# Fitting a nanobody to a helical patch on a chaperone domain

A tyrosine stands out from a helical face of the target, among a pair of phenylalanines, some aliphatic side chains and a scattering of charges. The target is a ubiquinol-cytochrome c chaperone domain-containing protein from Hyphomicrobiales, and the binder is a nanobody. Every structure and outcome here comes from computation, and none from a binding experiment.

Target sequence: MIFGLFRKRNHNQIIVVRQYDVLTAMARQPVFYTDYDVPDTVMGRFELLSAVMILFFRRTRSSATSGQELAQEIIDAFFEDIDYSIRELGIGDNSVPKRMKKLAGMFYGRLESYAAAMDGNDRDALAAALRRNIYPTAGEEAPSMLGLADWMTMAETHLASVAEAEIATGSAILPQPGGIDKDVA

Starting nanobody: QVQLVESGGGLVQAGGSLRLSCAASGRTDDIIIMAWFRQAPGKEREFVAAVIGTVVTFYADSVKGRFTISRDNAKNTVFLQMNSLKPEDTAVYYCAAKDDYKLRFSPSYFDYWGQGTQVTVSS

Modelled complex:
Amino acid sequence: MIFGLFRKRNHNQIIVVRQYDVLTAMARQPVFYTDYDVPDTVMGRFELLSAVMILFFRRTRSSATSGQELAQEIIDAFFEDIDYSIRELGIGDNSVPKRMKKLAGMFYGRLESYAAAMDGNDRDALAAALRRNIYPTAGEEAPSMLGLADWMTMAETHLASVAEAEIATGSAILPQPGGIDKDVA
Amino acid sequence: QVQLVESGGGLVQAGGSLRLSCAASGRTDDIIIMAWFRQAPGKEREFVAAVIGTVVTFYADSVKGRFTISRDNAKNTVFLQMNSLKPEDTAVYYCAAKDDYKLRFSPSYFDYWGQGTQVTVSS
């Protein structure tokens, strides 16, 4: 039993890392920052990775407990990486817990607003939510974000076709962010 | 600091419904996650459901599709609507809360607990 427990724990950690690496690699693709109007800043990278994480989380809502728990562990790993990055920047230790709670609140708020738009199949609502979150101070000069909204909608559809076995093994992939014409909107 | 008070427990026949409430008071501004746990006689306390904000919800497999967790935005009150109750749902139900954002729902991660309310489901 003890060896089986250690084996199970190591297997779960490998699955979490595998899936998390796929999601982060997706969010790091330069095309999101050159063609999809995501700012190549710390906060822009946070916003895009959050959107990718939300897509995966939403797919696992219909999964068995192991899929739900995988998404929970991946989101916690995401916040652990943010905490580590903030501390590496030399930001005072007393302020890190408050900053992390704020960032977590932002993530859960985005989960709620993107889910509302996506559940309603409302392209314009999703783009508006992305615009408000990614360009909070740009006002009327902010890009429409329709390109990213379209990619997220395509990714949601793709993830719906991913088998439960692929979720369970951390093997879910998202579609490449190419072939979306910004002029179609 | 934070006080949690459950209500709504009782005796119900199998197939019936029951609604639990949990009112949070005190320094509730920092509470991020509220949850329901249950403990049957001779068993460990187990996760039932959790909510973040008003719509981000999590459920144990044994209750998915039958139970719904919800939260009143204005009153720091969390509800558990329990439908299609089975004798296996018989337990003391505990409200719990934490001011941490981590999505870990074992009892050791929760800082605040209610006294519990008994739910008994008879055949």

Numbering runs sequentially along each chain, not by an antibody scheme. That tyrosine is the target's Y108, and the nanobody approaches it with both CDR2 and CDR3. In each round, a script makes one or two replacements in the baseline, the best design so far.

## Round 1: F58L

With F58L in CDR2, the nanobody is predicted to bind more weakly. The phenylalanine lies against the target's F57, Q68 and Q72, while leucine reaches only F57. Two backbone hydrogen bonds also go, from binder T57 to target R61 and from binder L103 to target Q72. The broad ring probably helps seat both loops, and it stays.

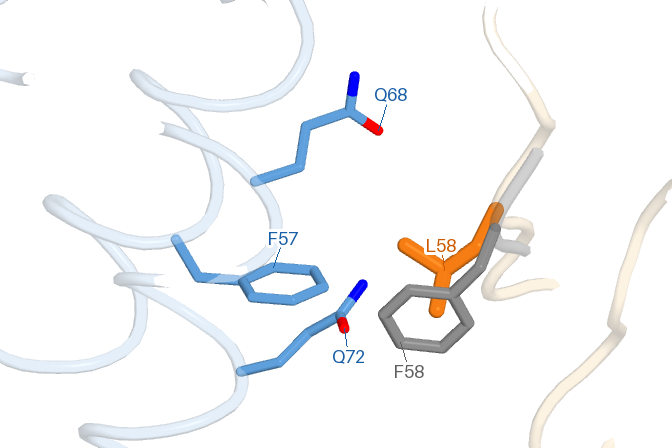
F58L beside target F57, Q68 and Q72, with the old side chain gray, the new one orange and target residues blue. Throughout, dashed lines are the polar contacts of just the one model drawn; the discussion ignores those that don't recur across predictions.

## Round 2: V55T

The calculation favors V55T, also in CDR2. Valine merely rests against the target's E112, whereas threonine hydrogen-bonds to it through both backbone and side chain. Binder V56 gains contact with E112 too, although binder T54 gives up a hydrogen bond to it. A hydroxyl likely suits this carboxylate better than a methyl does. T55 joins the baseline.

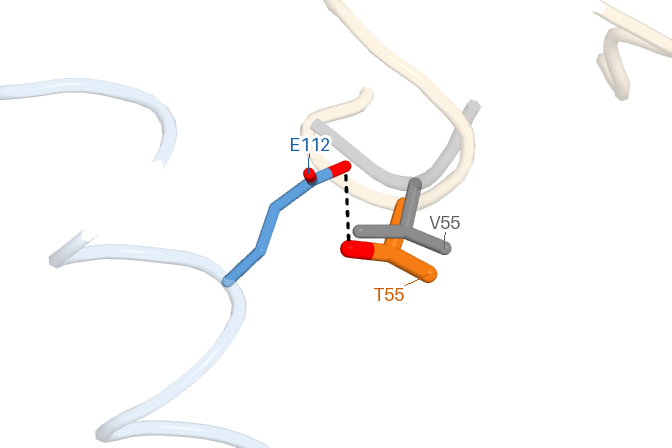
V55T next to target E112.

## Round 3: D99E and Y101W

Together, D99E and Y101W in CDR3 make a much poorer predicted binder. Glutamate keeps the salt bridge to target K101 but loses a backbone hydrogen bond to it. Tryptophan picks up target D76 and E80, leaves K101, and lacks the backbone hydrogen bond that Y101 makes to target Y108. Binder L103 also parts from Y108. Either replacement could be responsible, and neither is kept.

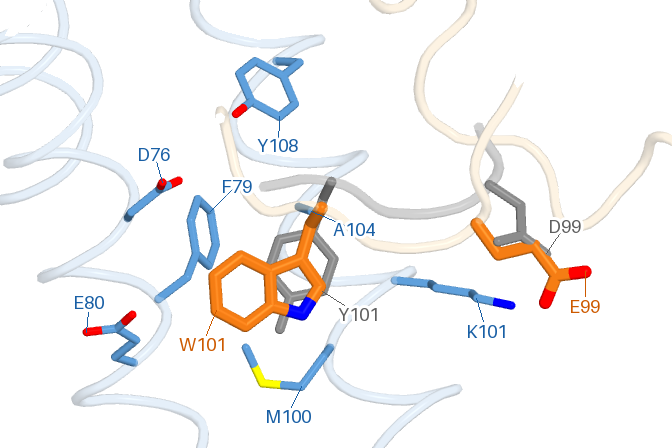
Y101W and D99E with target D76, F79, E80, M100, K101, A104 and Y108.

## Round 4: Y101P

Y101P underperforms in silico. Tyrosine spans the target's F79, M100, K101 and A104, but proline touches only A104 of these, while preserving the backbone hydrogen bond to Y108. New contacts from binder D30 to target K101 and from binder K102 to target E80 apparently fail to compensate in this setting. The baseline stands.

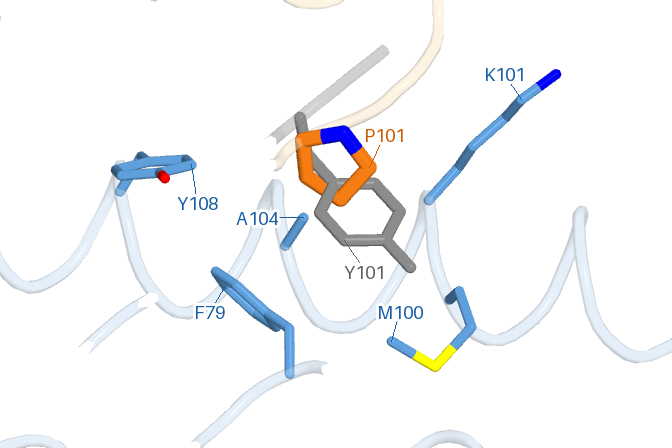
Y101P among target F79, M100, K101, A104 and Y108.

## Round 5: Y101F

Y101F is strongly disfavored by the calculation, and the complex can no longer be placed with confidence. That is surprising, since only a hydroxyl is removed and the ring could in principle cover the same surface. The tyrosine's contacts don't explain the result, and Y101 stays.

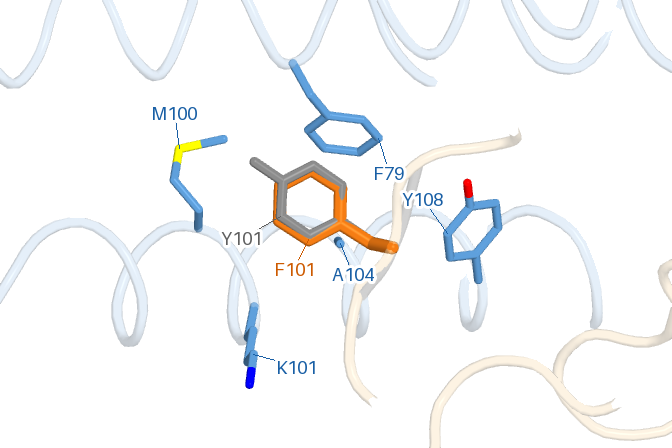
Y101F with target F79, M100, K101, A104 and Y108.

## Round 6: Y59T and Y101F

Pairing Y59T in CDR2 with Y101F also gives much weaker predicted binding, again without a reliable model of the complex. Binder Y59 only grazes target Q68 in the baseline. Because Y101F causes a similar drop alone, little can be learned about the threonine. Both are discarded.

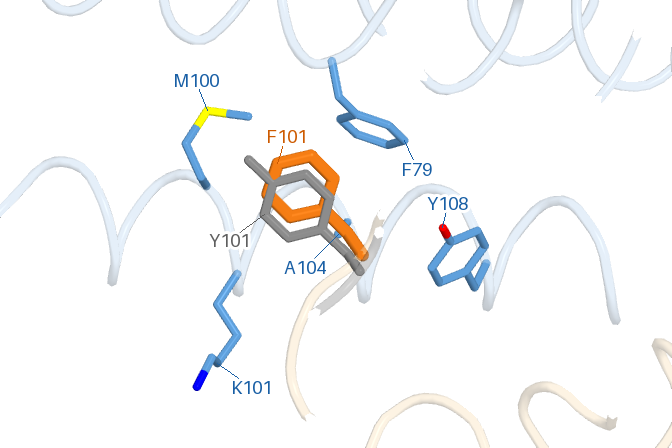
Y101F, one of this round's two replacements, near target F79, M100, K101, A104 and Y108.

## Round 7: T54Y

T54Y in CDR2 yields a far poorer predicted binder. The backbone hydrogen bond to target E112 survives, and the only loss is a contact between framework D61 and target T65. A bulky ring may disturb how the loop sits, but so small a change in contacts hardly accounts for the outcome. T54 is retained.

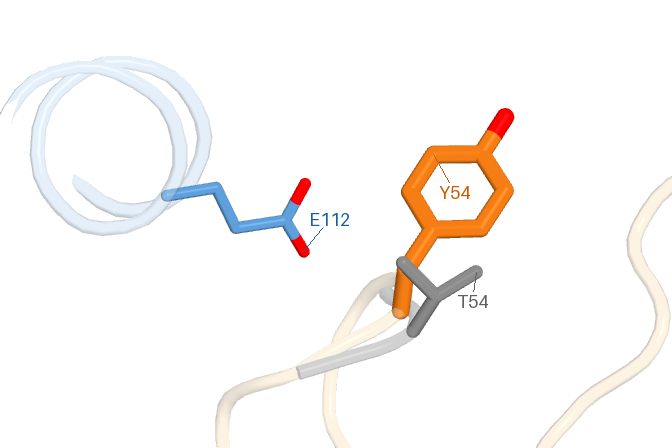
T54Y beside target E112.

## Round 8: I52Q and F58R

The CDR2 pair I52Q and F58R underperforms badly in silico, leaving no trustworthy binding arrangement. In the baseline, I52 leans on target Y108, and F58 on target F57 and Q72. Putting polar side chains against two aromatic rings plausibly costs hydrophobic packing, though the two effects can't be separated. Neither goes forward.

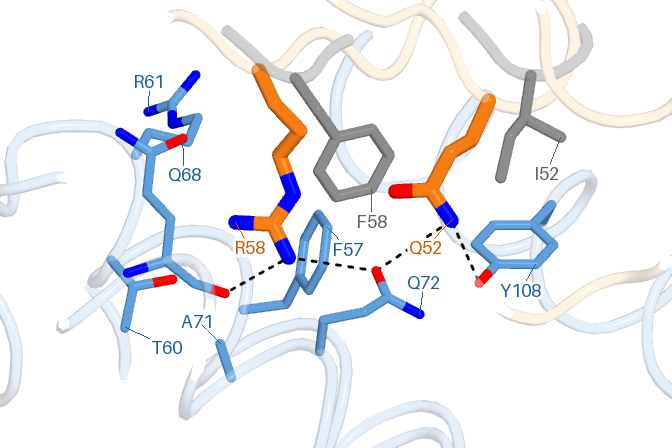
F58R and I52Q, with target residues including F57, R61, Q68, Q72 and Y108.

## Round 9: T55H and F58H

With T55H and F58H, the design is predicted to bind much more weakly. H55 touches target E112 without either of threonine's hydrogen bonds. H58 keeps target F57 but loses Q72, and binder L103 loses its backbone bond to Q72, as it does with F58L. CDR1 gains contacts with target K101 and Y108, seemingly too little to offset the two losses. The baseline is unchanged.

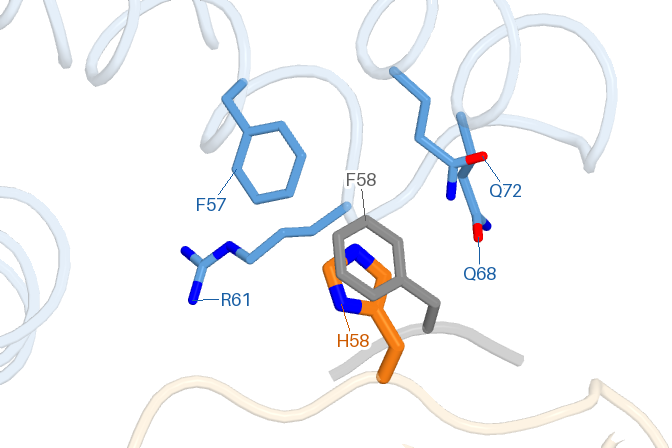
F58H with target F57, R61, Q68 and Q72.

## Round 10: K102Y

K102Y in CDR3 is predicted to bind more tightly. Lysine contacts only target D76 and forms no salt bridge there, while tyrosine lies across D76, F79 and E80. Binder T54 regains its side-chain hydrogen bond to target E112, and binder D99 loses its backbone bond to target K101. Even beside two acids, covering surface appears to be worth more here than a positive charge. Y102 is carried forward.

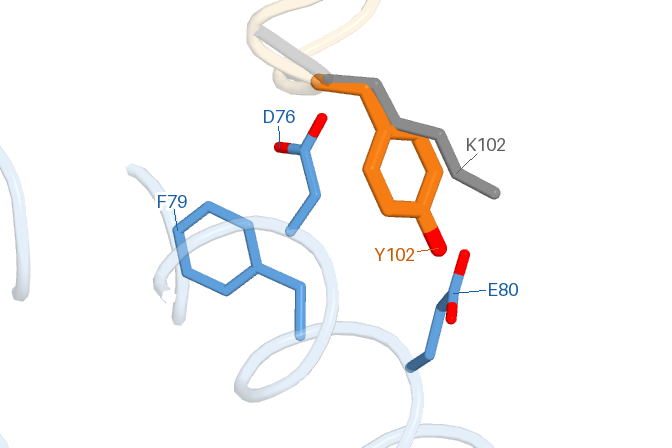
K102Y against target D76, F79 and E80.

## Round 11: T54E

T54E leaves predicted binding about the same. Glutamate loses threonine's side-chain hydrogen bond to target E112 but keeps the backbone one. That side-chain bond therefore seems dispensable, and even a nearby like charge is tolerated. The baseline keeps T54.

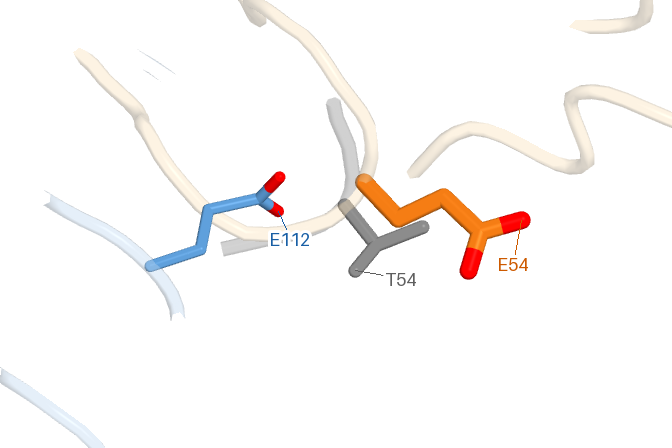
T54E alongside target E112.

## Round 12: Y101P

On the baseline that now includes Y102, Y101P performs about equally in silico. Proline gives up target M100 and K101, and binder L103 loses Y108. This time, however, proline touches F79 as well as A104, and it still makes the backbone bond to Y108. Y102, the only sequence difference from round 4, may support the loop by covering F79. With no gain, Y101 remains.

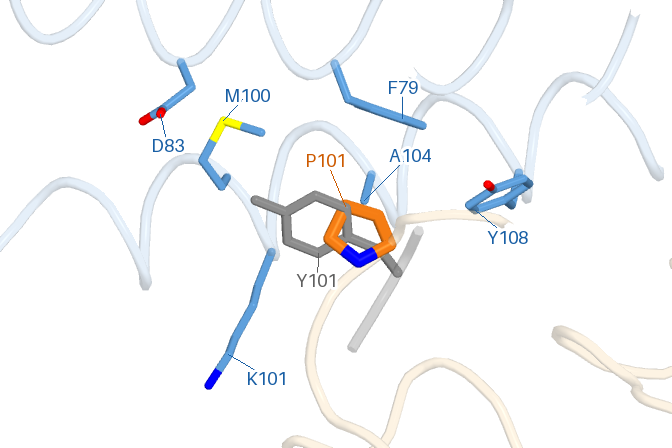
Y101P with target F79, D83, M100, K101, A104 and Y108.

## Round 13: T54S and Y101P

The calculation neither favors nor disfavors T54S combined with Y101P. Proline makes the same contacts as in round 12, and serine holds target E112 through its backbone alone. This again suggests that position 54 can do without its side-chain bond. Neither replacement is adopted.

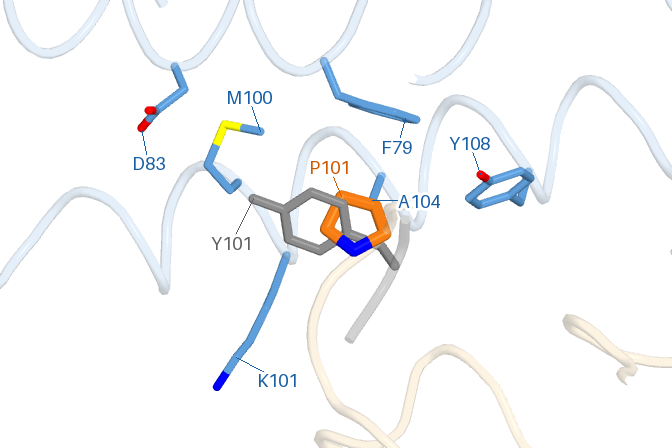
Y101P, from the pair with T54S, near target F79, D83, M100, K101, A104 and Y108.

## Round 14: I32F and V56I

I32F in CDR1 and V56I in CDR2 together make a better predicted binder. I32 only brushes the target's K101 and Y108, whereas phenylalanine settles against K101, A104, G105 and Y108. Glycine and alanine leave room on a helix surface that a flat ring can fill. I56 keeps valine's contacts with target F57, L111 and E112 and adds Y108. Both replacements thus add packing around the target's tyrosine, and although their shares of the gain are unknown, both enter the baseline.

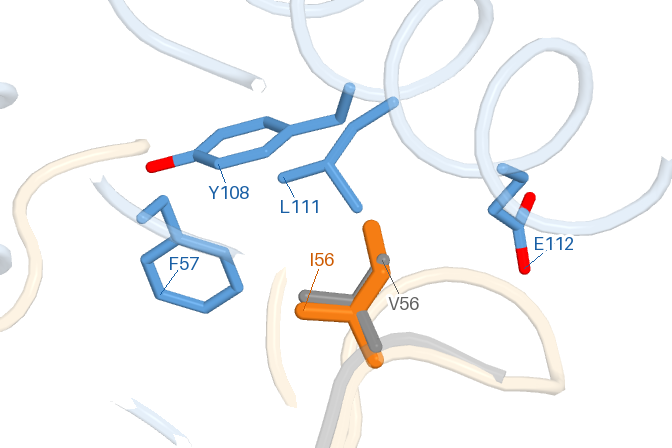
V56I among target F57, Y108, L111 and E112.

## Round 15: Y101V and L103N

Y101V with L103N in CDR3 is disfavored by the calculation. Valine loses target M100 and the backbone bond to Y108. Asparagine adds side-chain hydrogen bonds to target D76 and Y108, but gives up leucine's packing against I75 and Y108 and its backbone bond to Q72. Binder I56 also leaves target F57, and binder T54 drops a bond to E112. The new polar contacts apparently don't repay these combined losses, so the pair is dropped.

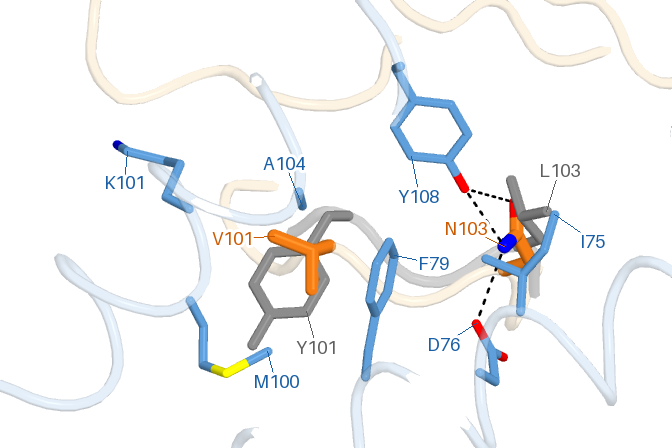
Y101V and L103N with target I75, D76, F79, M100, K101, A104 and Y108.

## Round 16: I52V and D99Y

I52V and D99Y make an equally good predicted binder, near enough. The shorter valine in CDR2 still reaches target Y108, and position 99 in CDR3 only skims target K101 with either side chain. The contacts scarcely change, and the baseline stays as it is.

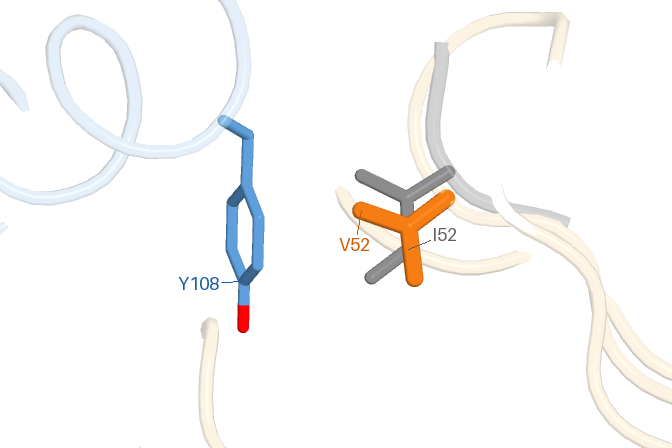
I52V beside target Y108.

## Round 17: D99Y

Alone, D99Y makes no real difference to predicted binding. In this baseline D99 no longer has its early salt bridge to target K101, and tyrosine gets no better grip. The position seems peripheral by now, and D99 is kept.

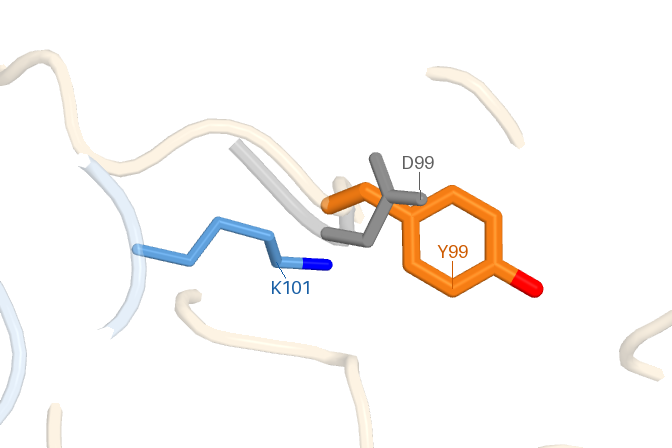
D99Y near target K101.

## The resulting design

The best design is the one from round 14, carrying I32F, V55T, V56I and K102Y. It is predicted to bind far more tightly than the starting nanobody, and its interface is modelled with confidence.

Final nanobody: QVQLVESGGGLVQAGGSLRLSCAASGRTDDIFIMAWFRQAPGKEREFVAAVIGTTITFYADSVKGRFTISRDNAKNTVFLQMNSLKPEDTAVYYCAAKDDYYLRFSPSYFDYWGQGTQVTVSS

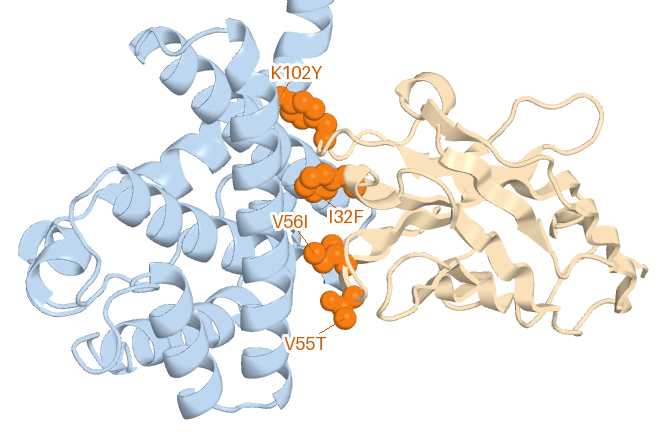
The whole final complex, with the target pale blue, the binder pale orange and the side chains that differ from the start as orange spheres.

## What this target wants

The predictions favor hydrophobic packing around target Y108, supplied by binder F32, I52, I56 and L103, with a backbone hydrogen bond from position 101. They also favor aromatic rings on either side: binder F58 against target F57 and Q72, and binder Y102 across target D76, F79 and E80. Tyrosine is the safest choice at 101, where proline breaks even only alongside Y102.

At the polar edges, the calculation prefers a small hydroxyl side chain at binder position 55, facing target E112. Binder R104 forms salt bridges with target D76 and E80, and framework D61 and K64 hydrogen-bond to target T65, though none of these three was varied. Positions 54 and 99 have some freedom.

The replacements to avoid, on these predictions, are leucine at 58, tyrosine at 54 and phenylalanine at 101. Polar side chains at 52, 58 and 103 are suspect too, but they were tried only in pairs.